User: How does a nanobody grip a strand and its neighbouring loops, where polar backbone, charges and greasy side chains sit side by side? The site belongs to a cytosolic protein from Bacillus.

Target: MTLGQKFKRFMSNHTETSDEHPVSELKSHYYKSTNAQVFQALEAMLSGHASYQVTSVSAERGEISANISMPKKAFLVATVISIRPFETAVDFNVTTETALPTDFGYSEKTVFSLYDELDKQLPRIDRS

Starting nanobody: EVKLVESGGGLVQPGGSLRLSCAASGSISSFNSVGWYRQTPGKQRDLVADILRDGRKNYGDSVKGRFTISRDNTKNTVYLQMNSLKPEDTAVYYCYGLSKYGTVYWGQGTQVTVSS

Predicted starting complex, target first:
């Protein structure tokens, strides 16, 4: 990870994950689970969280959107994508509602917390 | 709804070859992946080989270099060429297709038995 990537990571109000993400911890998490199993676990996790208000659920597109009210206002989009019958990824996209160019790591910490919880519920595949 | 029908299984001696075919009742060109799993009694299905939508081919470690997957989108058919067969390749082989929406279609399975 370059010095420029470290600066952009901290000076952001937005965090998203992907397979090709230059930050290892923000690469997509994969689970040895079907699409339906992962989507159900994700929906339950987000719907059960007191600080989150699910705004959209699309099983067809594998997407769930939510507003986060506390501790800082943010928008969350979670995406479920299956590559194989028992190999399904979850990606998160979190944007903090702020006029500042940085959220001081809030969106990133939110992604880490979501992955930590999901990893406890589903059988994570090591793809590093 | 897409139906998948496997063919080409059977009994073969060690070192032999078989070619499996999987005919689909509809278009599989937009599927996220198509391929083959295998299962022995009392075990989970293991990935044998698949082709992703972008054309990348993947193989299970135990079959690399011996098995070759291919597809013919005009015939909606997936093939598995199995060479240098070993007794441990004995299993029921299942064709699968994963739609772009995450729905998995499975065939009925075809038995491959490698034994002298």
């Amino acid at each position: 990870m370059t010095l420029g990537q470290k600066f952009k990571r901290f000076m952001s109000n937005h965090t998203e994950t992907s397979d090709e993400h230059p930050v290892s911890e923000l690469k997509s998490h994969y689970y040895k689970s079907t699409n339906a199993q992962v989507f159900q676990a994700l929906e339950a996790m987000l719907s059960g969280h007191a600080s989150y208000q699910v705004t959209s659920v699309s099983a067809e597109r594998g997407e769930i959107s939510a507003n986060i009210s506390m501790p800082k206002k943010a928008f969350l989009v979670a995406t479920v994508i299956s590559i194989r019958p028992f190999e399904t990824a979850v990606d998160f996209n979190v944007t903090t509602e702020t006029a500042l160019p940085t959220d001081f790591g809030y969106s990133e910490k939110t992604v880490f917390s979501l992955y930590d919880e999901l990893d406890k519920q589903l059988p994570r595949i090591d793809r590093s | 709804e897409v139906k998948l029908v496997e063919s080409g299984g059977g009994l073969v001696q060690p070192g032999g070859s078989l070619r499996l075919s999987c005919a689909a009742s509809g278009s599989i060109s937009s599927f996220n992946s198509v391929g083959w799993y295998r299962q022995t009694p009392g075990k989970q299905r293991d990935l044998v080989a698949d082709i992703l939508r972008d054309g990348r081919k993947n193989y299970g470690d135990s079959v690399k270099g011996r098995f070759t997957i291919s597809r013919d989108n005009t015939k909606n058919t997936v093939y598995l060429q199995m060479n240098s067969l070993k007794p441990e390749d004995t299993a029921v082989y299942y064709c699968y297709g994963l739609s772009k929406y995450g729905t998995v279609y499975w065939g009925q399975g075809t038995q491959v038995t490698v034994s002298s």

Expert: It has to cover nonpolar surface while giving buried polar groups new partners. Numbering here is sequential along each chain, not an antibody scheme. All structures and outcomes are computed, so better and worse describe predictions, not measured affinities.

In the starting design, the current lead, binder N32 and S33 hydrogen-bond to the backbone of target S82 and I83. Binder L47, D50 and N58 meet target R84, while Y37, Y96, V104 and W106 gather around target P85, with Y37 and W106 also reaching F86.

User: Take L52->P, Y101->F and G102->D. Binder L52 grazes target I83 and R84, Y101 rests on E60, and G102 brushes N35. Upgrade or downgrade?

Expert: A predicted downgrade. D102 hydrogen-bonds to target N35 and the S82 backbone, but P52 and F101 make no lasting contact, and binder N32 and N58 lose their hydrogen bonds. The gains apparently fail to cover the losses.

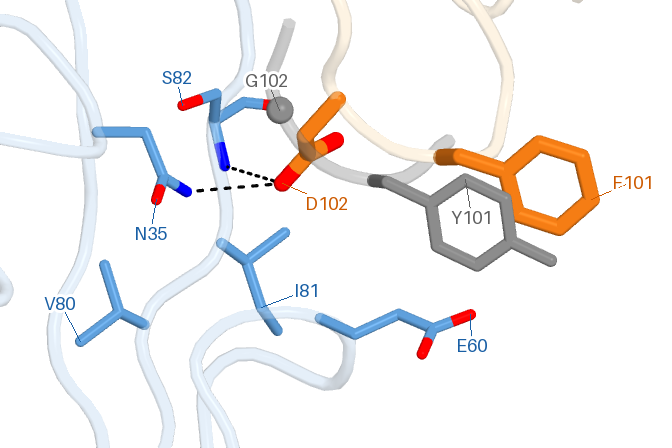
G102->D and Y101->F near target N35, E60 and S82, with old side chains gray, new ones orange and target residues blue. Only one of the repeated predictions is pictured each time, with dashes for its possible hydrogen bonds; some don't hold up in repeat predictions, and the text doesn't count them.

User: Evaluate L52->P, Y96->L and L98->F against the current lead. Binder L52 skims target I83 and R84, Y96 lies against P85, and L98 spans S82 to R84.

Expert: It probably underperforms by a wide margin. No reliable complex emerges, so there are no new contacts to read. Proline could strain CDR2, or phenylalanine crowd the target strand.

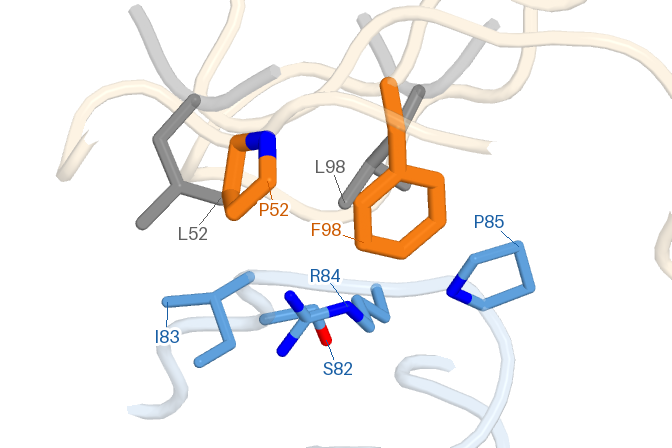
L98->F and L52->P beside target S82 to P85.

User: Should I expect N32->L, L52->Y and Y96->W to leave binding intact? Binder N32 bonds to the target S82 backbone, L52 grazes I83 and R84, and Y96 touches P85.

Expert: Expect a large change for the worse, with no dependable pose. Leucine's side chain cannot hydrogen-bond, and the other swaps add bulk; either could contribute.

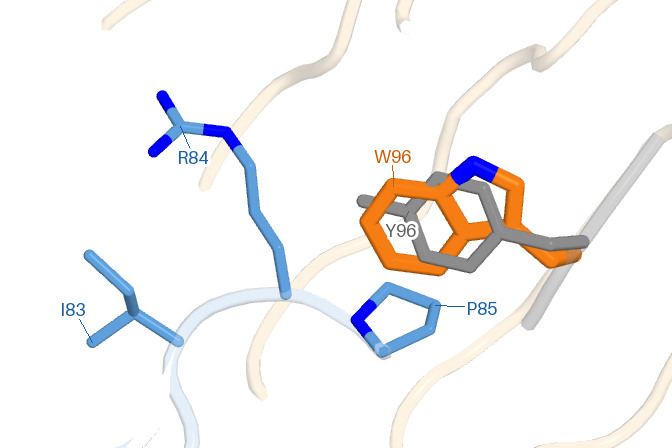
Y96->W beside target I83, R84 and P85.

User: Do N32->R, Y96->I and Y101->V improve predicted binding? The old residues meet the target's S82 backbone, P85 and E60, respectively.

Expert: No, they make it worse, and the pose becomes uncertain. Removing aromatic surface while putting a positive charge near target R84 may be costly.

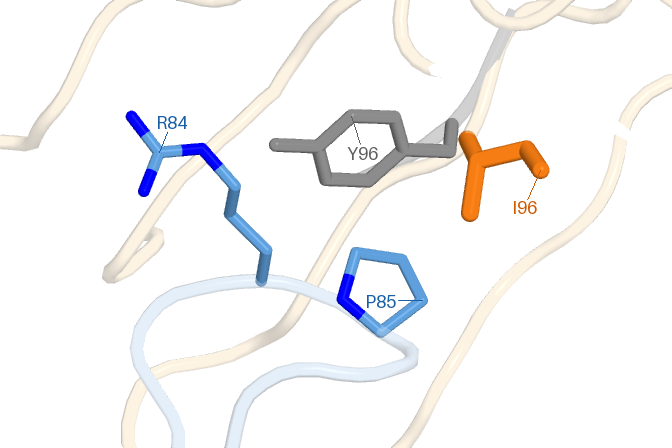
Y96->I near target R84 and P85, laid onto the earlier design's pose.

User: What verdict would you give L98->N with Y101->F? Binder L98 covers target S82 to R84, and Y101 leans on E60.

Expert: Unfavourable; predicted binding goes down. The model cannot place this nanobody confidently. Asparagine gives up leucine's greasy surface and may find no compensating partner in this design.

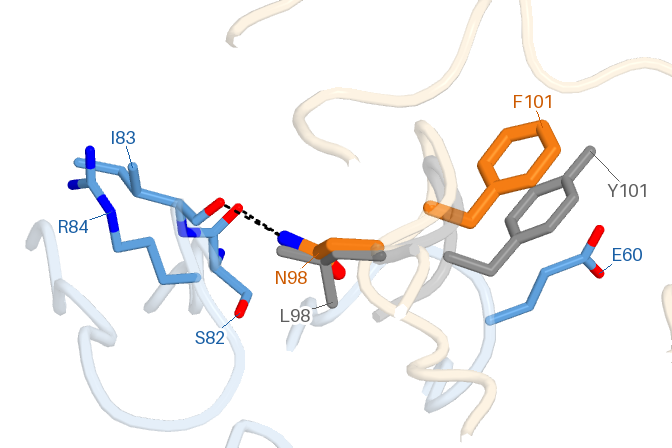
L98->N and Y101->F near target E60 and S82 to R84.

User: Consider L98->N, K100->R and Y101->F. Binder L98 and Y101 have those same contacts, while K100 has no stable partner. Upgrade or downgrade?

Expert: A large predicted downgrade, again without a trustworthy pose. Adding arginine does not rescue the previous pair, and no contacts explain the steeper drop.

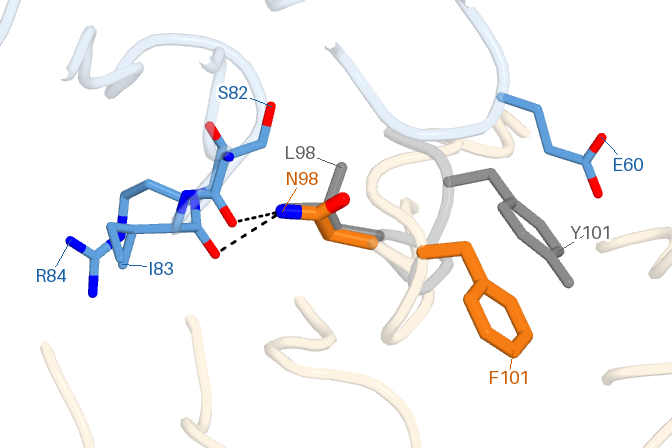
L98->N and Y101->F alongside target E60, S82, I83 and R84.

User: How does D50->A with L98->N compare? Binder D50 forms a salt bridge with target R84, and L98 lies along S82 to R84.

Expert: It probably falls far below the current lead, and its placement is unresolved. Alanine removes a countercharge for R84, a plausible cost, though L98->N clouds the attribution.

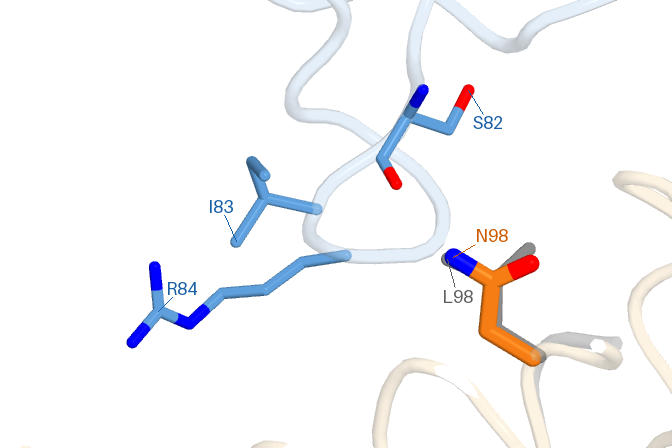
L98->N near target S82 to R84, laid onto the earlier design's pose.

User: Would Y96->W and Y101->V change binding? These binder tyrosines sit against target P85 and E60, respectively.

Expert: Yes, for the worse, by prediction. W96 contacts both R84 and P85, but V101 only grazes N35 and E60, and binder N58 loses its hydrogen bond to R84. The larger ring may disturb that arginine, or valine may be too short.

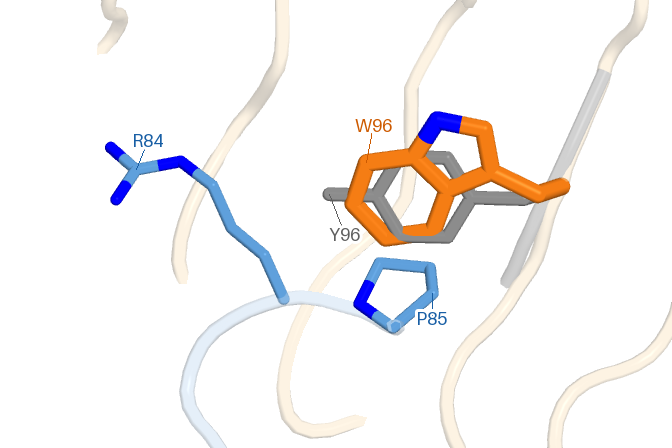
Y96->W beside target R84 and P85.

User: Do N32->D, L52->F and L98->I help? Binder N32 bonds to the target S82 backbone, L52 brushes I83 and R84, and L98 covers S82 to R84.

Expert: No, predicted binding gets much worse, with no credible pose. Aspartate lacks asparagine's side-chain hydrogen-bond donor, which could matter, but the other swaps may share the blame.

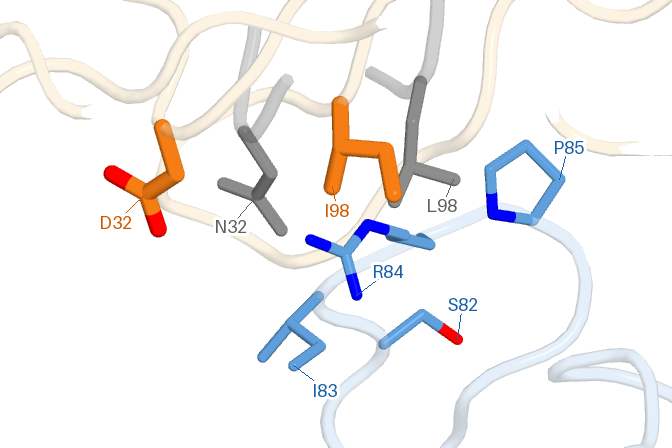
L98->I and N32->D near target S82 to P85.

User: What is the verdict on N58->D, K100->R and Y101->F? Binder N58 touches and hydrogen-bonds to target R84, K100 has no steady partner, and Y101 rests on E60.

Expert: Favourable; predicted binding goes up, and this becomes the current lead. D58 joins D50 in salt-bridging to R84. R100 remains unengaged, and F101 still rests on E60. Better charge pairing is the likeliest reason, although the swaps are not separated.

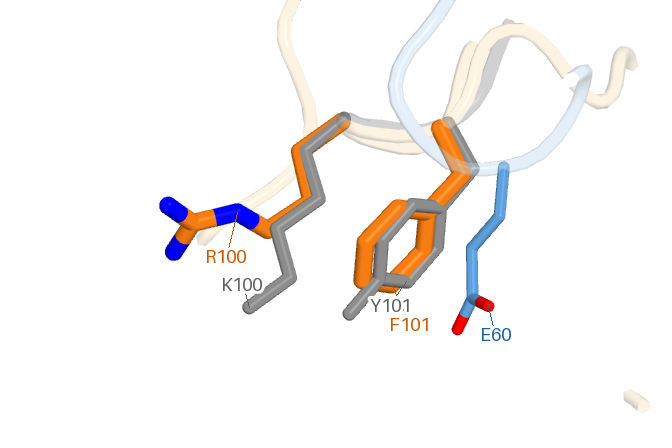
Y101->F and K100->R with target E60.

User: Is D50->P with Y96->K an upgrade or a downgrade? Binder D50 pairs with target R84, and Y96 lies against P85.

Expert: A severe predicted downgrade, with no well-defined complex. An acid disappears and a positive charge arrives near R84, plausibly spoiling the charge balance. Proline may also distort the binder's strand.

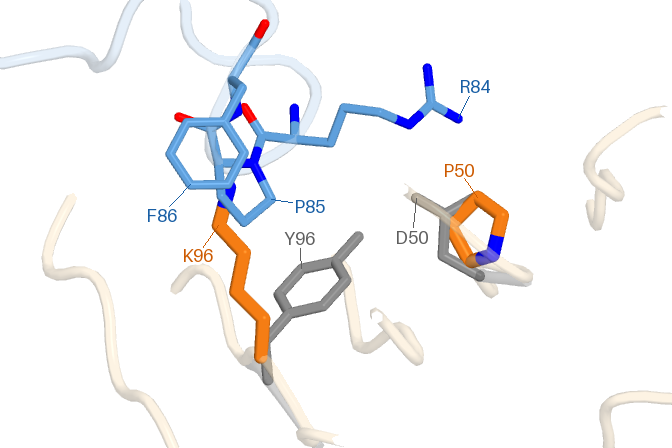
Y96->K and D50->P near target R84, P85 and F86, laid onto the earlier design's pose.

User: Evaluate L98->N with S99->T on the current lead. Binder L98 spans target S82 to R84, while S99 makes no lasting contact.

Expert: It probably outperforms the current lead, and takes its place. N98 hydrogen-bonds to S82 and contacts R84 and P85, while T99 brushes S82. Binder R100 now lies against I81 and pairs backbone to backbone with S82, and F101's backbone bonds to N35. CDR3 seems to settle along the target strand.

Context matters: the earlier design with N98, R100 and F101 fared badly, and differs from this one only in lacking D58 and T99.

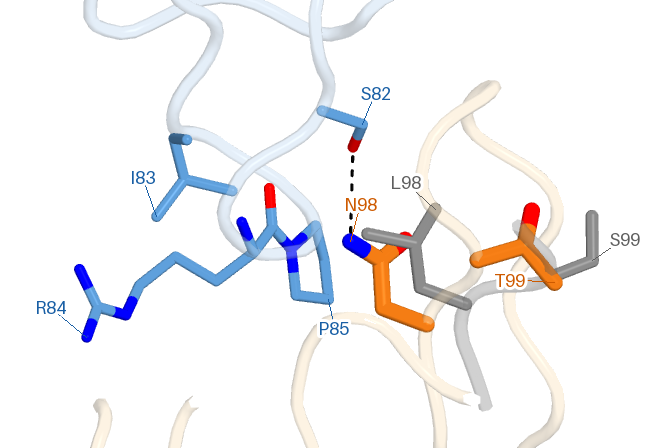
L98->N and S99->T beside target S82 to P85.

User: Should S33->D, R56->Y and R100->K leave binding intact? Binder S33 bonds to the target I83 backbone, R56 has no regular partner, and R100 engages I81 and the S82 backbone.

Expert: They are predicted to weaken it greatly. K100 keeps arginine's contacts and Y56 stays unengaged. D33 touches R84 but loses the I83 bond, perhaps because aspartate cannot donate as serine does. Binder D50 gains packing against R84, but N98 loses it, and F101's bond to N35 disappears.

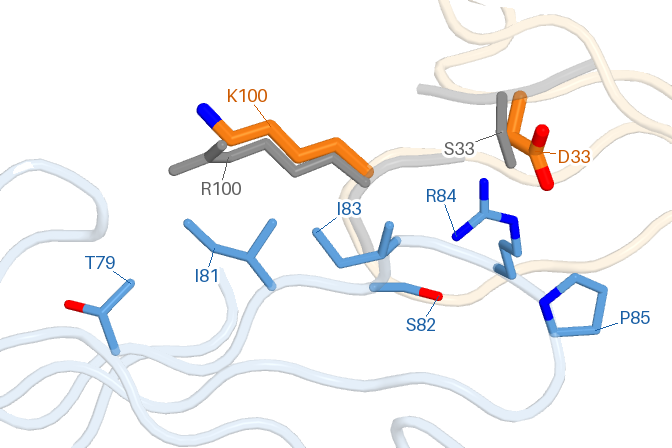
R100->K and S33->D near target I81 to P85.

User: Do S33->T, Y96->T and T99->S improve things? Binder S33 bonds to the target I83 backbone, Y96 touches P85, and T99 grazes S82.

Expert: No, predicted binding is far worse, and no pose is convincing. T33 retains a hydroxyl but adds a branch, while T96 leaves much less surface for P85. Either could unsettle the fit.

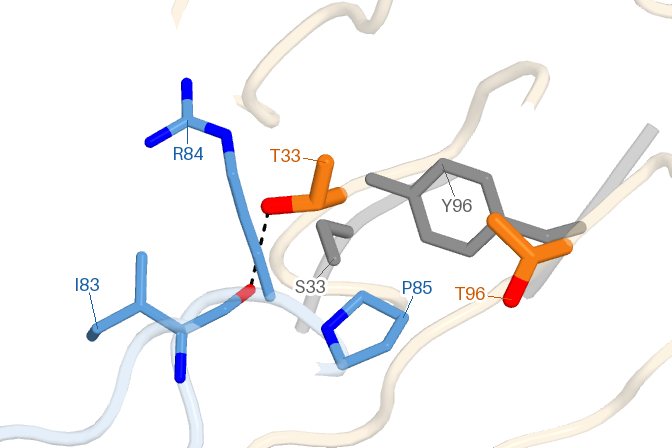
S33->T and Y96->T near target I83, R84 and P85.

User: What verdict would you give L52->Q, N98->I and V104->M? Binder L52 now rests on target I83, N98 bonds to S82 and touches R84 and P85, and V104 meets P85.

Expert: Favourable; predicted binding rises, making this the current lead. Q52 hydrogen-bonds to the I83 backbone, I98 lies against S82, R84 and P85, and M104 stays on P85. Binder G102 gains a backbone bond to S82. The design plausibly benefits from nonpolar cover while still satisfying the strand's polar groups, though no swap can claim sole credit.

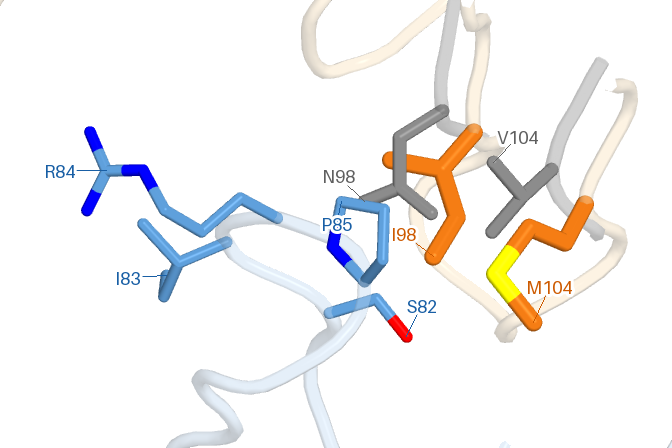
N98->I and V104->M beside target S82 to P85.

User: Take Q52->L, F101->Q and M104->F. Binder Q52 bonds to the target I83 backbone, F101 touches E60 and R61 with its backbone bonded to N35, and M104 meets P85. Upgrade or downgrade?

Expert: A large predicted downgrade. Q101 preserves those contacts, but L52 merely rests on I83 and R84, and F104 leaves P85. Binder D50 gains packing on R84, yet Y37 loses F86, L47 loses R84 and W106 loses P85. The rigid ring at 104 may disrupt that cluster, compounding the lost hydrogen bond.

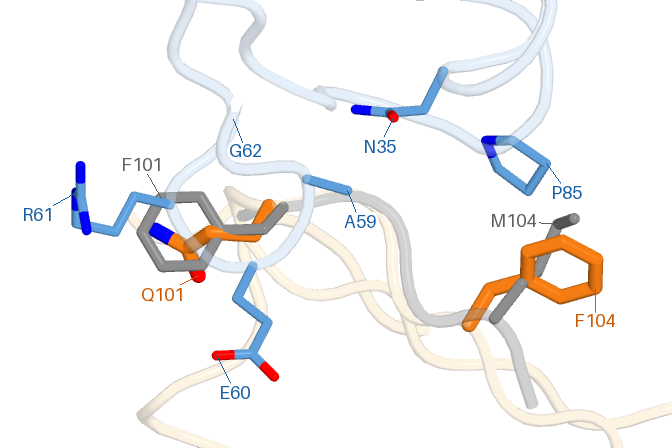
F101->Q and M104->F near target N35, E60, R61 and P85.

User: Evaluate F101->R with G102->Y. Binder F101 engages target N35, E60 and R61, and G102's backbone bonds to S82.

Expert: It probably underperforms badly, with no reliable placement. Arginine could be repelled by R61 despite nearby E60, and tyrosine may not fit the turn that glycine allows.

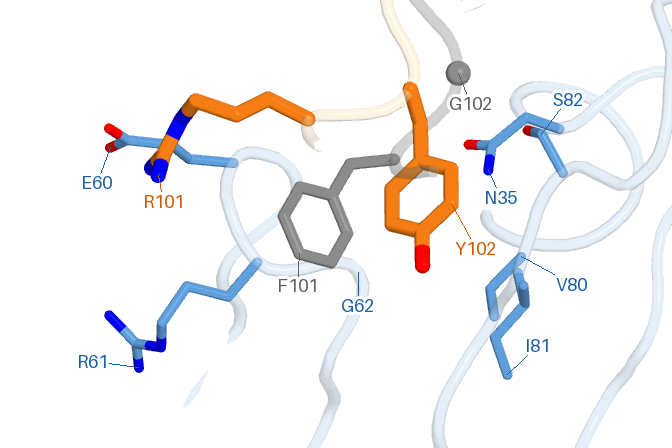
F101->R and G102->Y near target N35, E60, R61 and S82, laid onto the earlier design's pose.

User: Which design comes out best, and what does this target want?

Expert: The best carries L52->Q, N58->D, L98->I, S99->T, K100->R, Y101->F and V104->M. It is predicted to bind far better than the start, with a confidently modelled interface.

Its sequence: EVKLVESGGGLVQPGGSLRLSCAASGSISSFNSVGWYRQTPGKQRDLVADIQRDGRKDYGDSVKGRFTISRDNTKNTVYLQMNSLKPEDTAVYYCYGITRFGTMYWGQGTQVTVSS

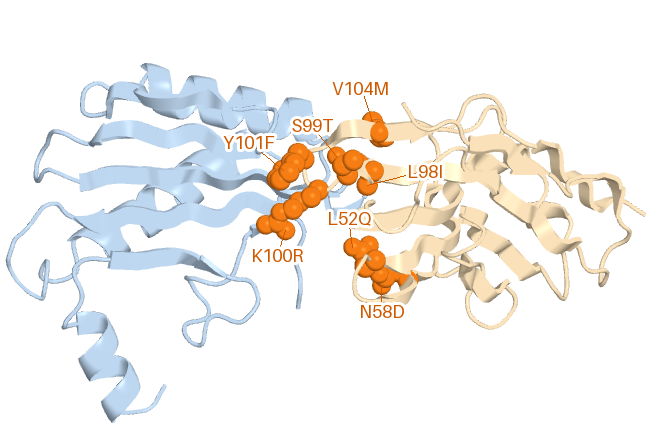
The whole final complex, with the target pale blue, the binder pale orange and side chains differing from the start as orange spheres.

The predictions favour hydrogen-bond partners along target S82 and I83: binder N32, S33 and Q52, plus the backbones of R100 and G102. Target R84 suits acids at binder 50 and 58, with L47 alongside. Target P85 and F86 suit aromatic and nonpolar cover from Y37, Y96, I98, M104 and W106, although asparagine can serve at 98 in some surroundings. Binder F101 extends the interface to target N35, E60 and R61.

The predictions disfavour designs that replace binder N32, S33, D50, Y96 or G102, or that put proline or an aromatic ring at 52, or phenylalanine at 98 or 104. Those swaps all come with others, so each is a caution about a combination, and none is proof against a single residue.